Engineer: What is the target, and where does the binder sit?

Analyst: It is an antibiotic biosynthesis monooxygenase from a Gammaproteobacteria bacterium. The binder, a nanobody, is modelled against a helical stretch and the neighbouring strands. Every structure and binding outcome here comes from computation, not experiment.

Engineer: The target sequence is: MIALLAKMSVVEGREAEFEAVMGELIASVRANEPGNKLYTLVKNDSGYTVMELYENQEALVAHGQSEHFRAAGPKFAGLLAGRPELQQFEVVA

The starting nanobody, numbered sequentially rather than by an antibody scheme, is: QVQLAESGGGLVQAGGSLRLSCAASGRTDSIFQMGWFRQAPGKERDFVAGIALFLDFTYYADSVKGRFTITRDNYKNTLYLQMDSLKPEDTAVYYCKGYYYDSDTGEDEAVWGQGTLVTVSS

Predicted starting complex, target first:
Amino acid sequence: MIALLAKMSVVEGREAEFEAVMGELIASVRANEPGNKLYTLVKNDSGYTVMELYENQEALVAHGQSEHFRAAGPKFAGLLAGRPELQQFEVVA
Amino acid sequence: QVQLAESGGGLVQAGGSLRLSCAASGRTDSIFQMGWFRQAPGKERDFVAGIALFLDFTYYADSVKGRFTITRDNYKNTLYLQMDSLKPEDTAVYYCKGYYYDSDTGEDEAVWGQGTLVTVSS
């Protein structure tokens, strides 16, 4: 099982738009990716993080190749203040 | 509105390395996702590695993970595939694929390069 944390920097004032785009993507992932075990947007004082769990590498590739993930890409234009910081983990327990 | 051109293929011994390049031209600012695919003789075109540009997200087929690295040079609008620890099974024509927004059609479009041959000898 593979875990990802994607730290997302959002342009000040564009948070509601970012959350709307993420909400659509999350719904699509949950509906269409049986190999995804978790896909959720969280936040704290440091900003937004997307938490993701995949059954295996094949499921992660299926996510990257999905039509709904590809369609979401252009919708982030102008919403991100910098490069996302992605960390990948092996699930040990 | 986007054109892709691969280069860097060739003949290499098993265990060797190659770096493939994919130069993008045209409306390169409209590209939002790119990847590498390969087609061995008599086989279908298989996914190798991809990158979602706005999310800086990279992903790899199981067969190449840990051996191949996809990277991008923003200044040159060029996608790279660093291929290390090459095996005879990696012999294929390697294709670059891009997805971009076409303002003329109002839709997302896909484009392929012409391919570059990689031959790995045992």

Does p.Phe54Arg + p.Phe57Ser + p.Tyr59Glu, all in the binder's CDR2, gain or lose affinity?

Analyst: It is predicted to lose a great deal. Originally, binder Phe54 lies against target Gly73, Phe57 sits among target Leu4, Leu60, His63, Phe69 and Leu86, and Tyr59 hydrogen-bonds to the target's Gly64 backbone. The variant has no reliable placement. Trading aromatic rings for polar groups probably suits this greasy surface poorly, though no single swap can be blamed.

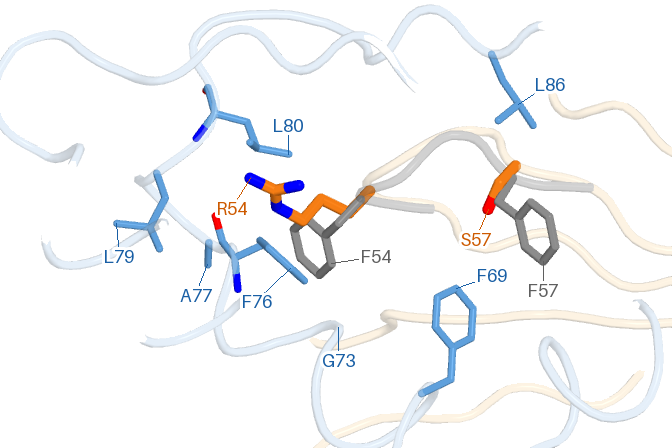
Swaps p.Phe54Arg and p.Phe57Ser overlaid on the earlier pose near target Phe69, Gly73 and Leu86, with old side chains gray, new ones orange and target residues blue. Dashes in these pictures mark polar contacts in a single prediction; the discussion ignores those that don't recur across predictions.

Engineer: Does p.Tyr101Trp, in CDR3, bind more tightly than the starting design?

Analyst: Yes, more tightly in the prediction, so it becomes the working design. Binder Tyr101 has no consistent contact, whereas the larger tryptophan just grazes target Pro74. Binder Phe54 also gains contact with target Phe69, so part of the benefit may be indirect.

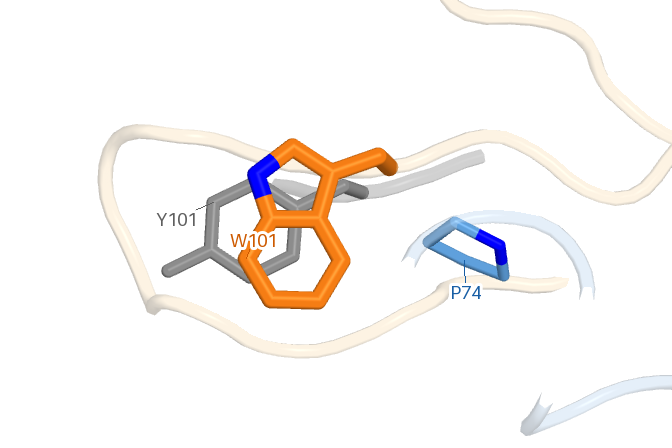
Swap p.Tyr101Trp beside target Pro74.

Engineer: Is the interaction likely to be reinforced by p.Asp108Ile, also in CDR3?

Analyst: Yes, it is predicted to be reinforced, and the swap stays. The aspartate only skims target Arg70, while isoleucine rests against both Arg70 and Pro74. Binder Tyr99 gains a hydrogen bond to that arginine, and binder Phe32 reaches target Gly73. Arginine's hydrocarbon stem and proline's ring plausibly welcome a nonpolar neighbour.

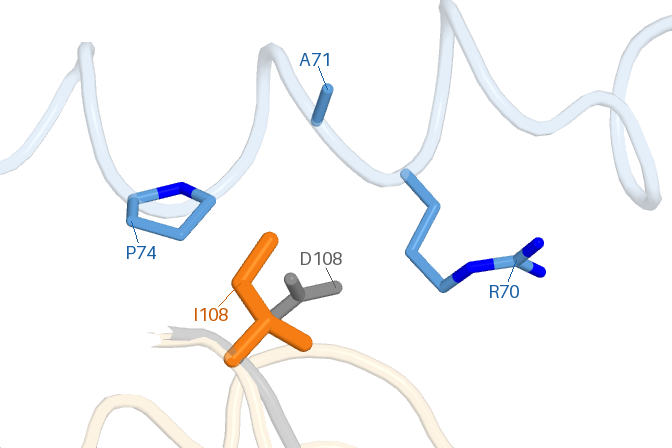
Swap p.Asp108Ile with target Arg70, Ala71 and Pro74.

Engineer: Does p.Ala52Pro + p.Phe57Tyr + p.Tyr99Arg, across CDR2 and CDR3, improve binding?

Analyst: No, predicted binding is far worse. In the working design, binder Ala52 and Phe57 both touch target Phe69, and Tyr99 holds target Arg70. The variant finds no dependable pose. Proline may strain the loop, a hydroxyl may be buried, or the new arginine may repel the target's; these possibilities cannot be separated.

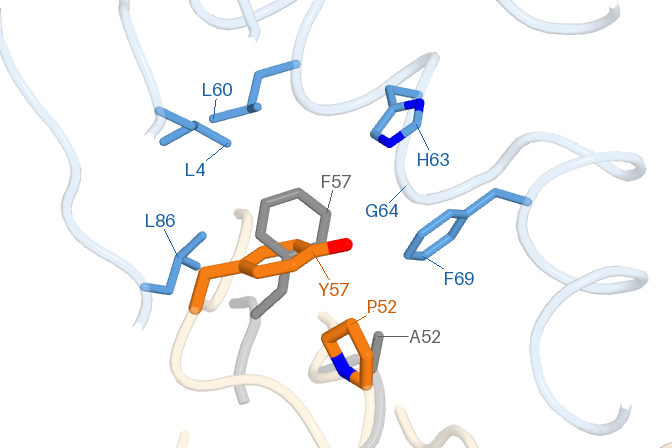
Swaps p.Phe57Tyr and p.Ala52Pro overlaid on the earlier pose near target Leu4, His63, Phe69 and Leu86.

Engineer: Is p.Ala52Leu + p.Asp56Leu + p.Ile108Leu, in the same loops, likely to make it stickier?

Analyst: No, it is expected to be much less sticky. The swaps enlarge binder Ala52 beside target Phe69, remove Asp56's salt bridge to target Arg83, and reshape the side chain against target Arg70 and Pro74. No trustworthy pose emerges, so the culprit is unclear.

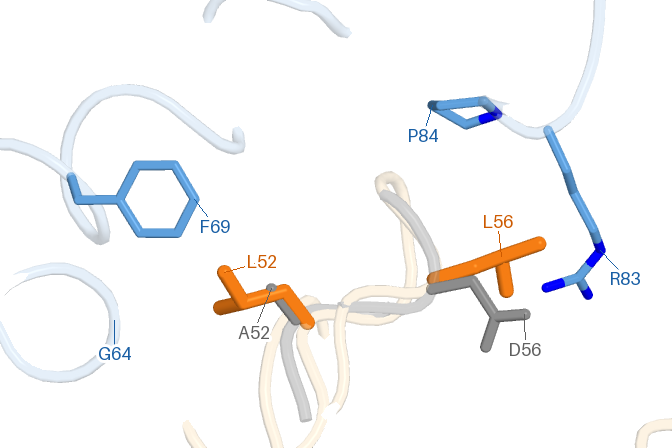
Swaps p.Asp56Leu and p.Ala52Leu with target Phe69, Arg83 and Pro84.

Engineer: Does p.Leu55Met + p.Asp56Gly in CDR2 + p.Gly106Glu in CDR3 gain or lose affinity?

Analyst: It gains predicted affinity, and all three carry forward. Binder Met55 keeps leucine's contacts with target Met8 and Phe69 but exchanges Pro84 for Val50, perhaps because its flexible chain reaches further toward the strands. Gly56 gives up the salt bridge and only brushes target Pro84 and Leu86, so that bridge appears dispensable. Binder position 106 makes no lasting contact either way, while Phe57 adds target Gly64. The credit belongs to the combination.

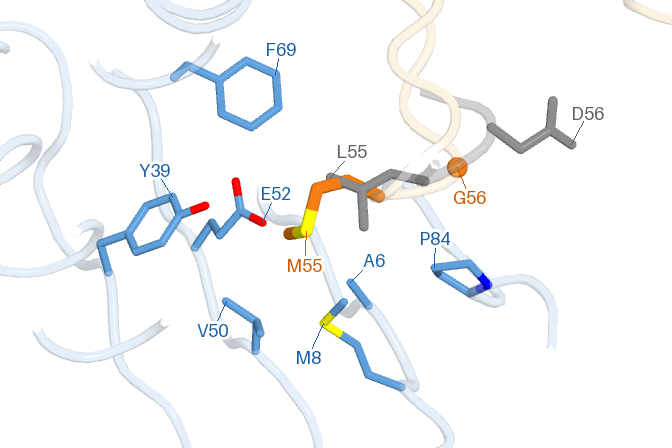
Swaps p.Leu55Met and p.Asp56Gly with target Met8, Val50, Phe69 and Pro84.

Engineer: Does p.Phe54Glu, in CDR2, bind more tightly than the working design?

Analyst: No, far less tightly by prediction. Binder Phe54 now lies against target Phe69, Gly73 and Phe76, and with glutamate the complex cannot be placed with confidence. A carboxylate is presumably costly to strip of water on so nonpolar a patch.

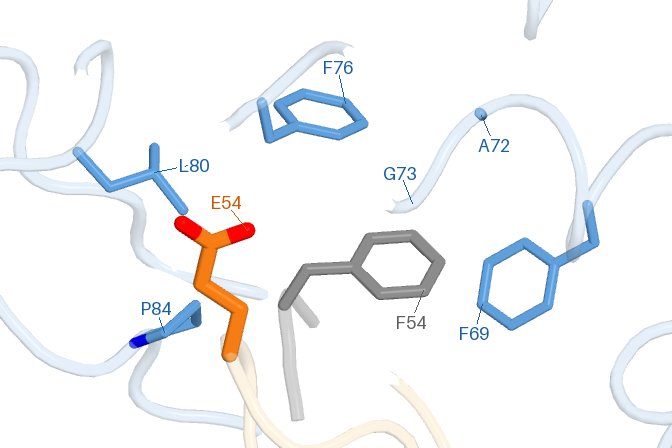
Swap p.Phe54Glu overlaid on the earlier pose near target Phe69, Gly73 and Phe76.

Engineer: Is the interaction reinforced by p.Phe32Ser in CDR1 + p.Ala52Ile + p.Tyr59Leu in CDR2?

Analyst: No, it is predicted to be badly undermined. Serine loses binder Phe32's contacts with target Arg70, Gly73 and Pro74. Ile52 still meets target Phe69, and Leu59 touches target Leu60 and Gly64 but lacks tyrosine's hydrogen bond. Elsewhere, binder Phe54, Met55 and Phe57 lose target Phe69, Met8 and His63 respectively. New contacts from binder Gln33 to target Arg70 and from Met55 to target Pro84 apparently cannot compensate.

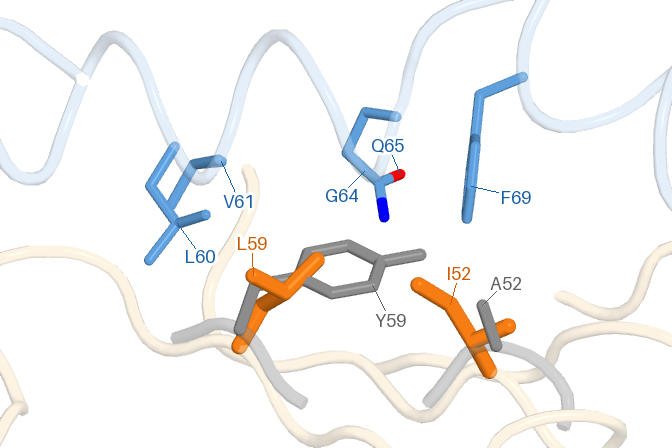
Swaps p.Tyr59Leu and p.Ala52Ile with target Leu60, Gly64 and Phe69.

Engineer: Does p.Phe57Leu, in CDR2, make it bind better?

Analyst: Yes, predicted binding goes up, and this becomes the working design. Leucine keeps target Phe69 and Leu86 while giving up the ring's contacts with target Leu4, Leu60, His63 and Gly64. Those losses do not explain a gain; perhaps a smaller hydrophobic side chain fits with less strain.

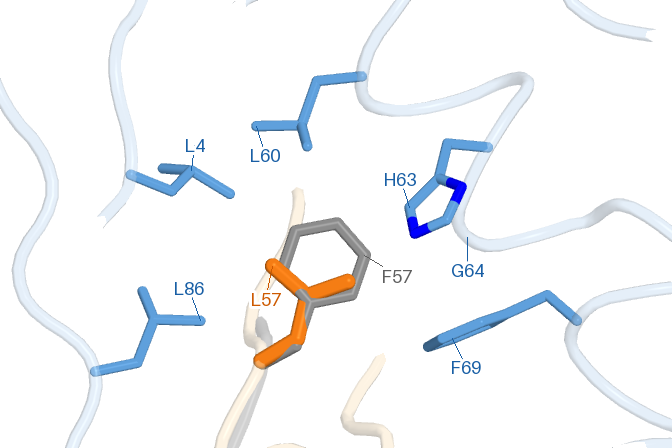
Swap p.Phe57Leu with target Leu4, Leu60, His63, Phe69 and Leu86.

Engineer: Is p.Phe54Leu + p.Gly56Leu + p.Tyr59Phe, all in CDR2, likely to be stickier?

Analyst: No, the model makes it far less sticky, with no convincing pose. The binder loses its ring against target Phe69, Gly73 and Phe76, adds bulk where glycine skirts target Pro84 and Leu86, and drops the hydroxyl suited to bonding with target Gly64. Any of these could matter; keeping side chains hydrophobic is evidently not enough.

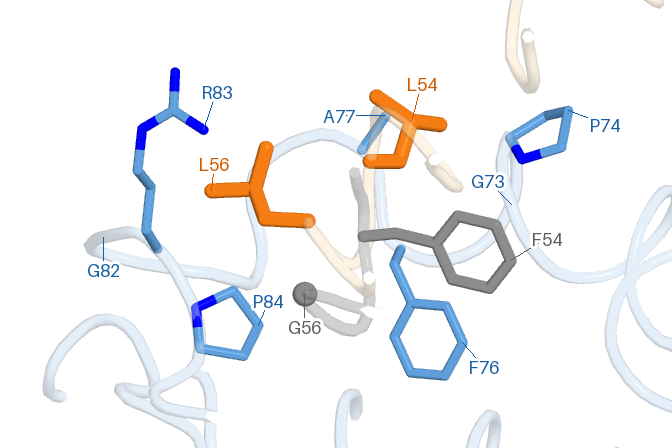
Swaps p.Phe54Leu and p.Gly56Leu with target Gly73, Phe76, Arg83 and Pro84.

Engineer: Does p.Tyr59Met, in CDR2, gain or lose affinity?

Analyst: It loses predicted affinity. Methionine still touches target Gly64 and adds Val61, but cannot reproduce tyrosine's hydrogen bond to the Gly64 backbone. That bond, or the flat ring against glycine, seems worth more than the added contact.

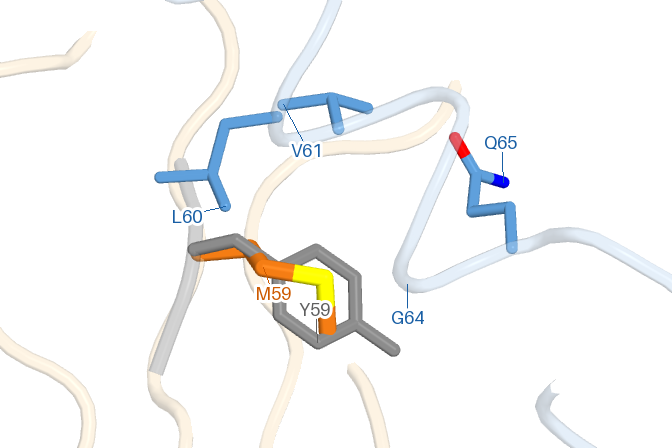
Swap p.Tyr59Met with target Leu60, Val61, Gly64 and Gln65.

Engineer: Does p.Leu57Tyr, in CDR2, bind more tightly?

Analyst: No, it is modelled as binding far less tightly. Tyrosine retains leucine's contacts with target Phe69 and Leu86 and adds contact and a hydrogen bond with target His63, while binder Tyr59 gains target Val61. The contacts alone do not explain the drop. Since phenylalanine is tolerated here, burying the extra hydroxyl may cost more than its bond repays.

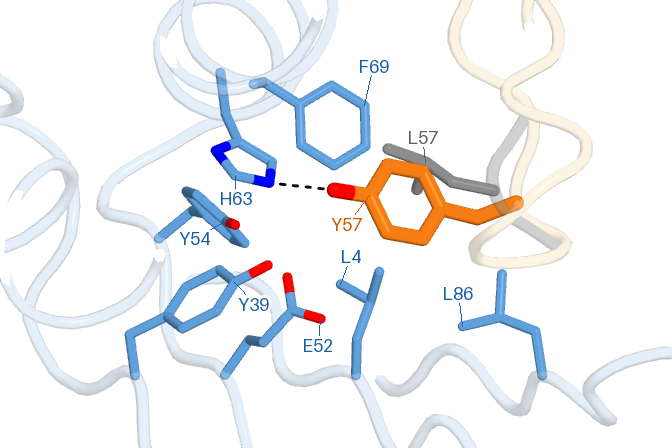
Swap p.Leu57Tyr with target Leu4, Tyr39, Glu52, His63, Phe69 and Leu86.

Engineer: Is the interaction reinforced by p.Gly56Asn in CDR2 + p.Trp101Tyr + p.Ile108Thr in CDR3?

Analyst: No, it is predicted to stay about the same, so the working design stands. Binder Asn56 goes beyond glycine's light touch, meeting target Arg83 and Pro84 and hydrogen-bonding to the Pro84 backbone. Tyr101 rests on target Pro74, as tryptophan does by now. However, Thr108 loses target Arg70 and only grazes Pro74, and binder Met55 loses target Val50. Gains and losses may cancel.

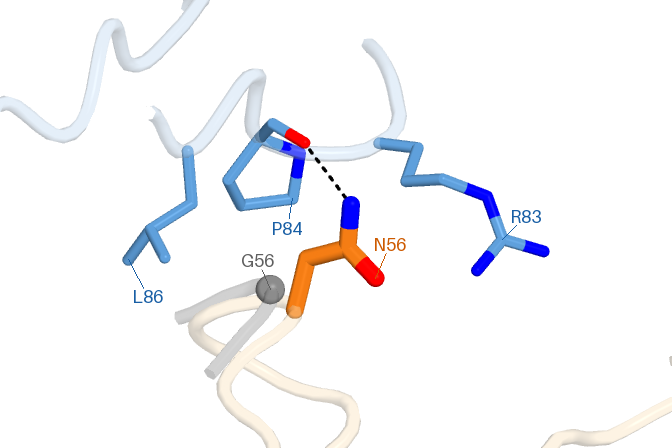
Swap p.Gly56Asn with target Arg83, Pro84 and Leu86.

Engineer: Does p.Phe54Gln, in CDR2, improve binding?

Analyst: No, computed binding is far worse. The ring against target Phe69, Gly73 and Phe76 is gone, and no credible pose remains. Neutral glutamine fares badly just as glutamate does, suggesting that losing the large nonpolar surface matters, and not merely adding charge.

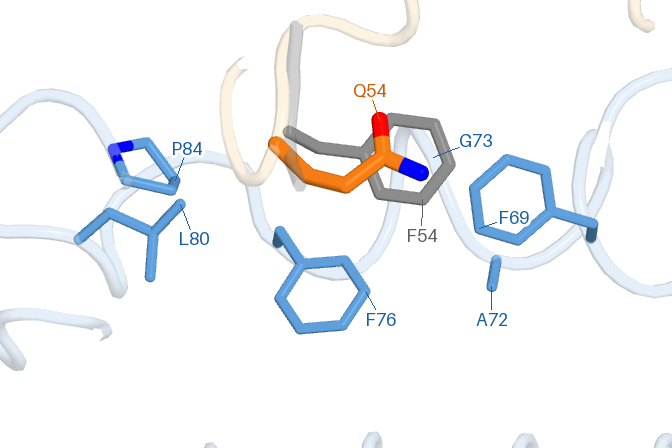
Swap p.Phe54Gln overlaid on the earlier pose near target Phe69, Gly73 and Phe76.

Engineer: Is p.Tyr59Thr, in CDR2, likely to be stickier?

Analyst: No, it is expected to be less sticky. Threonine touches target Leu60 and Val61 but loses both the contact and the hydrogen bond with Gly64. It has a hydroxyl, but probably lacks tyrosine's reach.

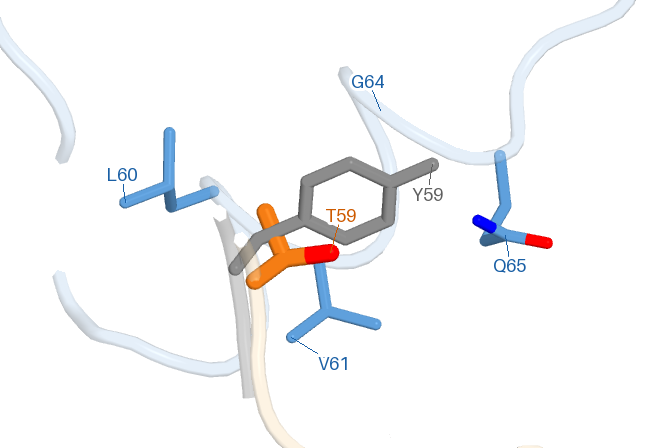
Swap p.Tyr59Thr with target Leu60, Val61 and Gly64.

Engineer: Does p.Leu53Arg, in CDR2, gain or lose affinity?

Analyst: It loses heavily in predicted affinity, and its placement becomes uncertain. Binder Leu53 only brushes target Pro84, so direct contacts hardly account for this. The leucine may support the loop's shape, or a positive charge may be unwelcome there.

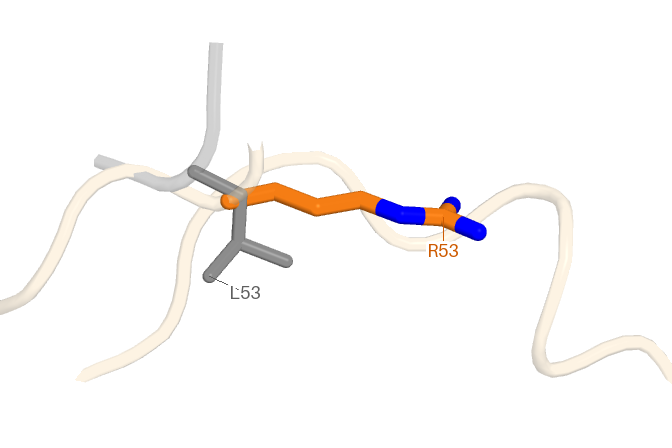
Swap p.Leu53Arg overlaid on the earlier pose, with no target residue near enough to draw.

Engineer: Which design is best overall?

Analyst: The one carrying p.Leu55Met + p.Asp56Gly + p.Phe57Leu + p.Tyr101Trp + p.Gly106Glu + p.Asp108Ile. It is predicted to bind far better than the start, with a confidently modelled interface.

Its sequence is: QVQLAESGGGLVQAGGSLRLSCAASGRTDSIFQMGWFRQAPGKERDFVAGIALFMGLTYYADSVKGRFTITRDNYKNTLYLQMDSLKPEDTAVYYCKGYYWDSDTEEIEAVWGQGTLVTVSS

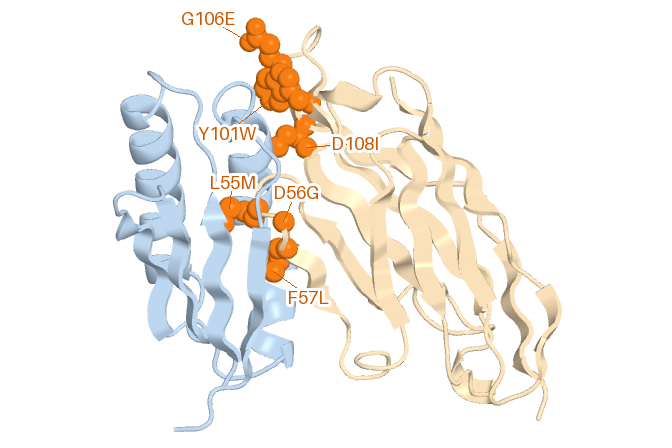
The whole final complex, with the target pale blue, the binder pale orange and side chains that differ from the start as orange spheres.

Engineer: What does this target want from a binder?

Analyst: The predictions favor a nonpolar CDR2 gathered around target Phe69: Phe54 along the helix, leucine at 57 beside target Leu86, and Met55 toward the strands, although that methionine is only assessed with other swaps. They favor Tyr59 bonding to the target's Gly64 backbone, and Trp101 and Ile108 joining binder Phe32 and Tyr99 over target Arg70 and Pro74. Binder Gln33 also bonds to target Gly64, while framework Phe47, Tyr60, Asp62 and Lys65 meet target Gln57, Val61 and Gln65; none of these is varied.

The predictions disfavor polar side chains at binder position 54, tyrosine at 57, arginine at 53, and methionine or threonine at 59. Every variant replacing binder Ala52 also fares badly, though always alongside other swaps. Overall, they favor a comfortable nonpolar fit with well-placed hydrogen bonds over simply adding contacts.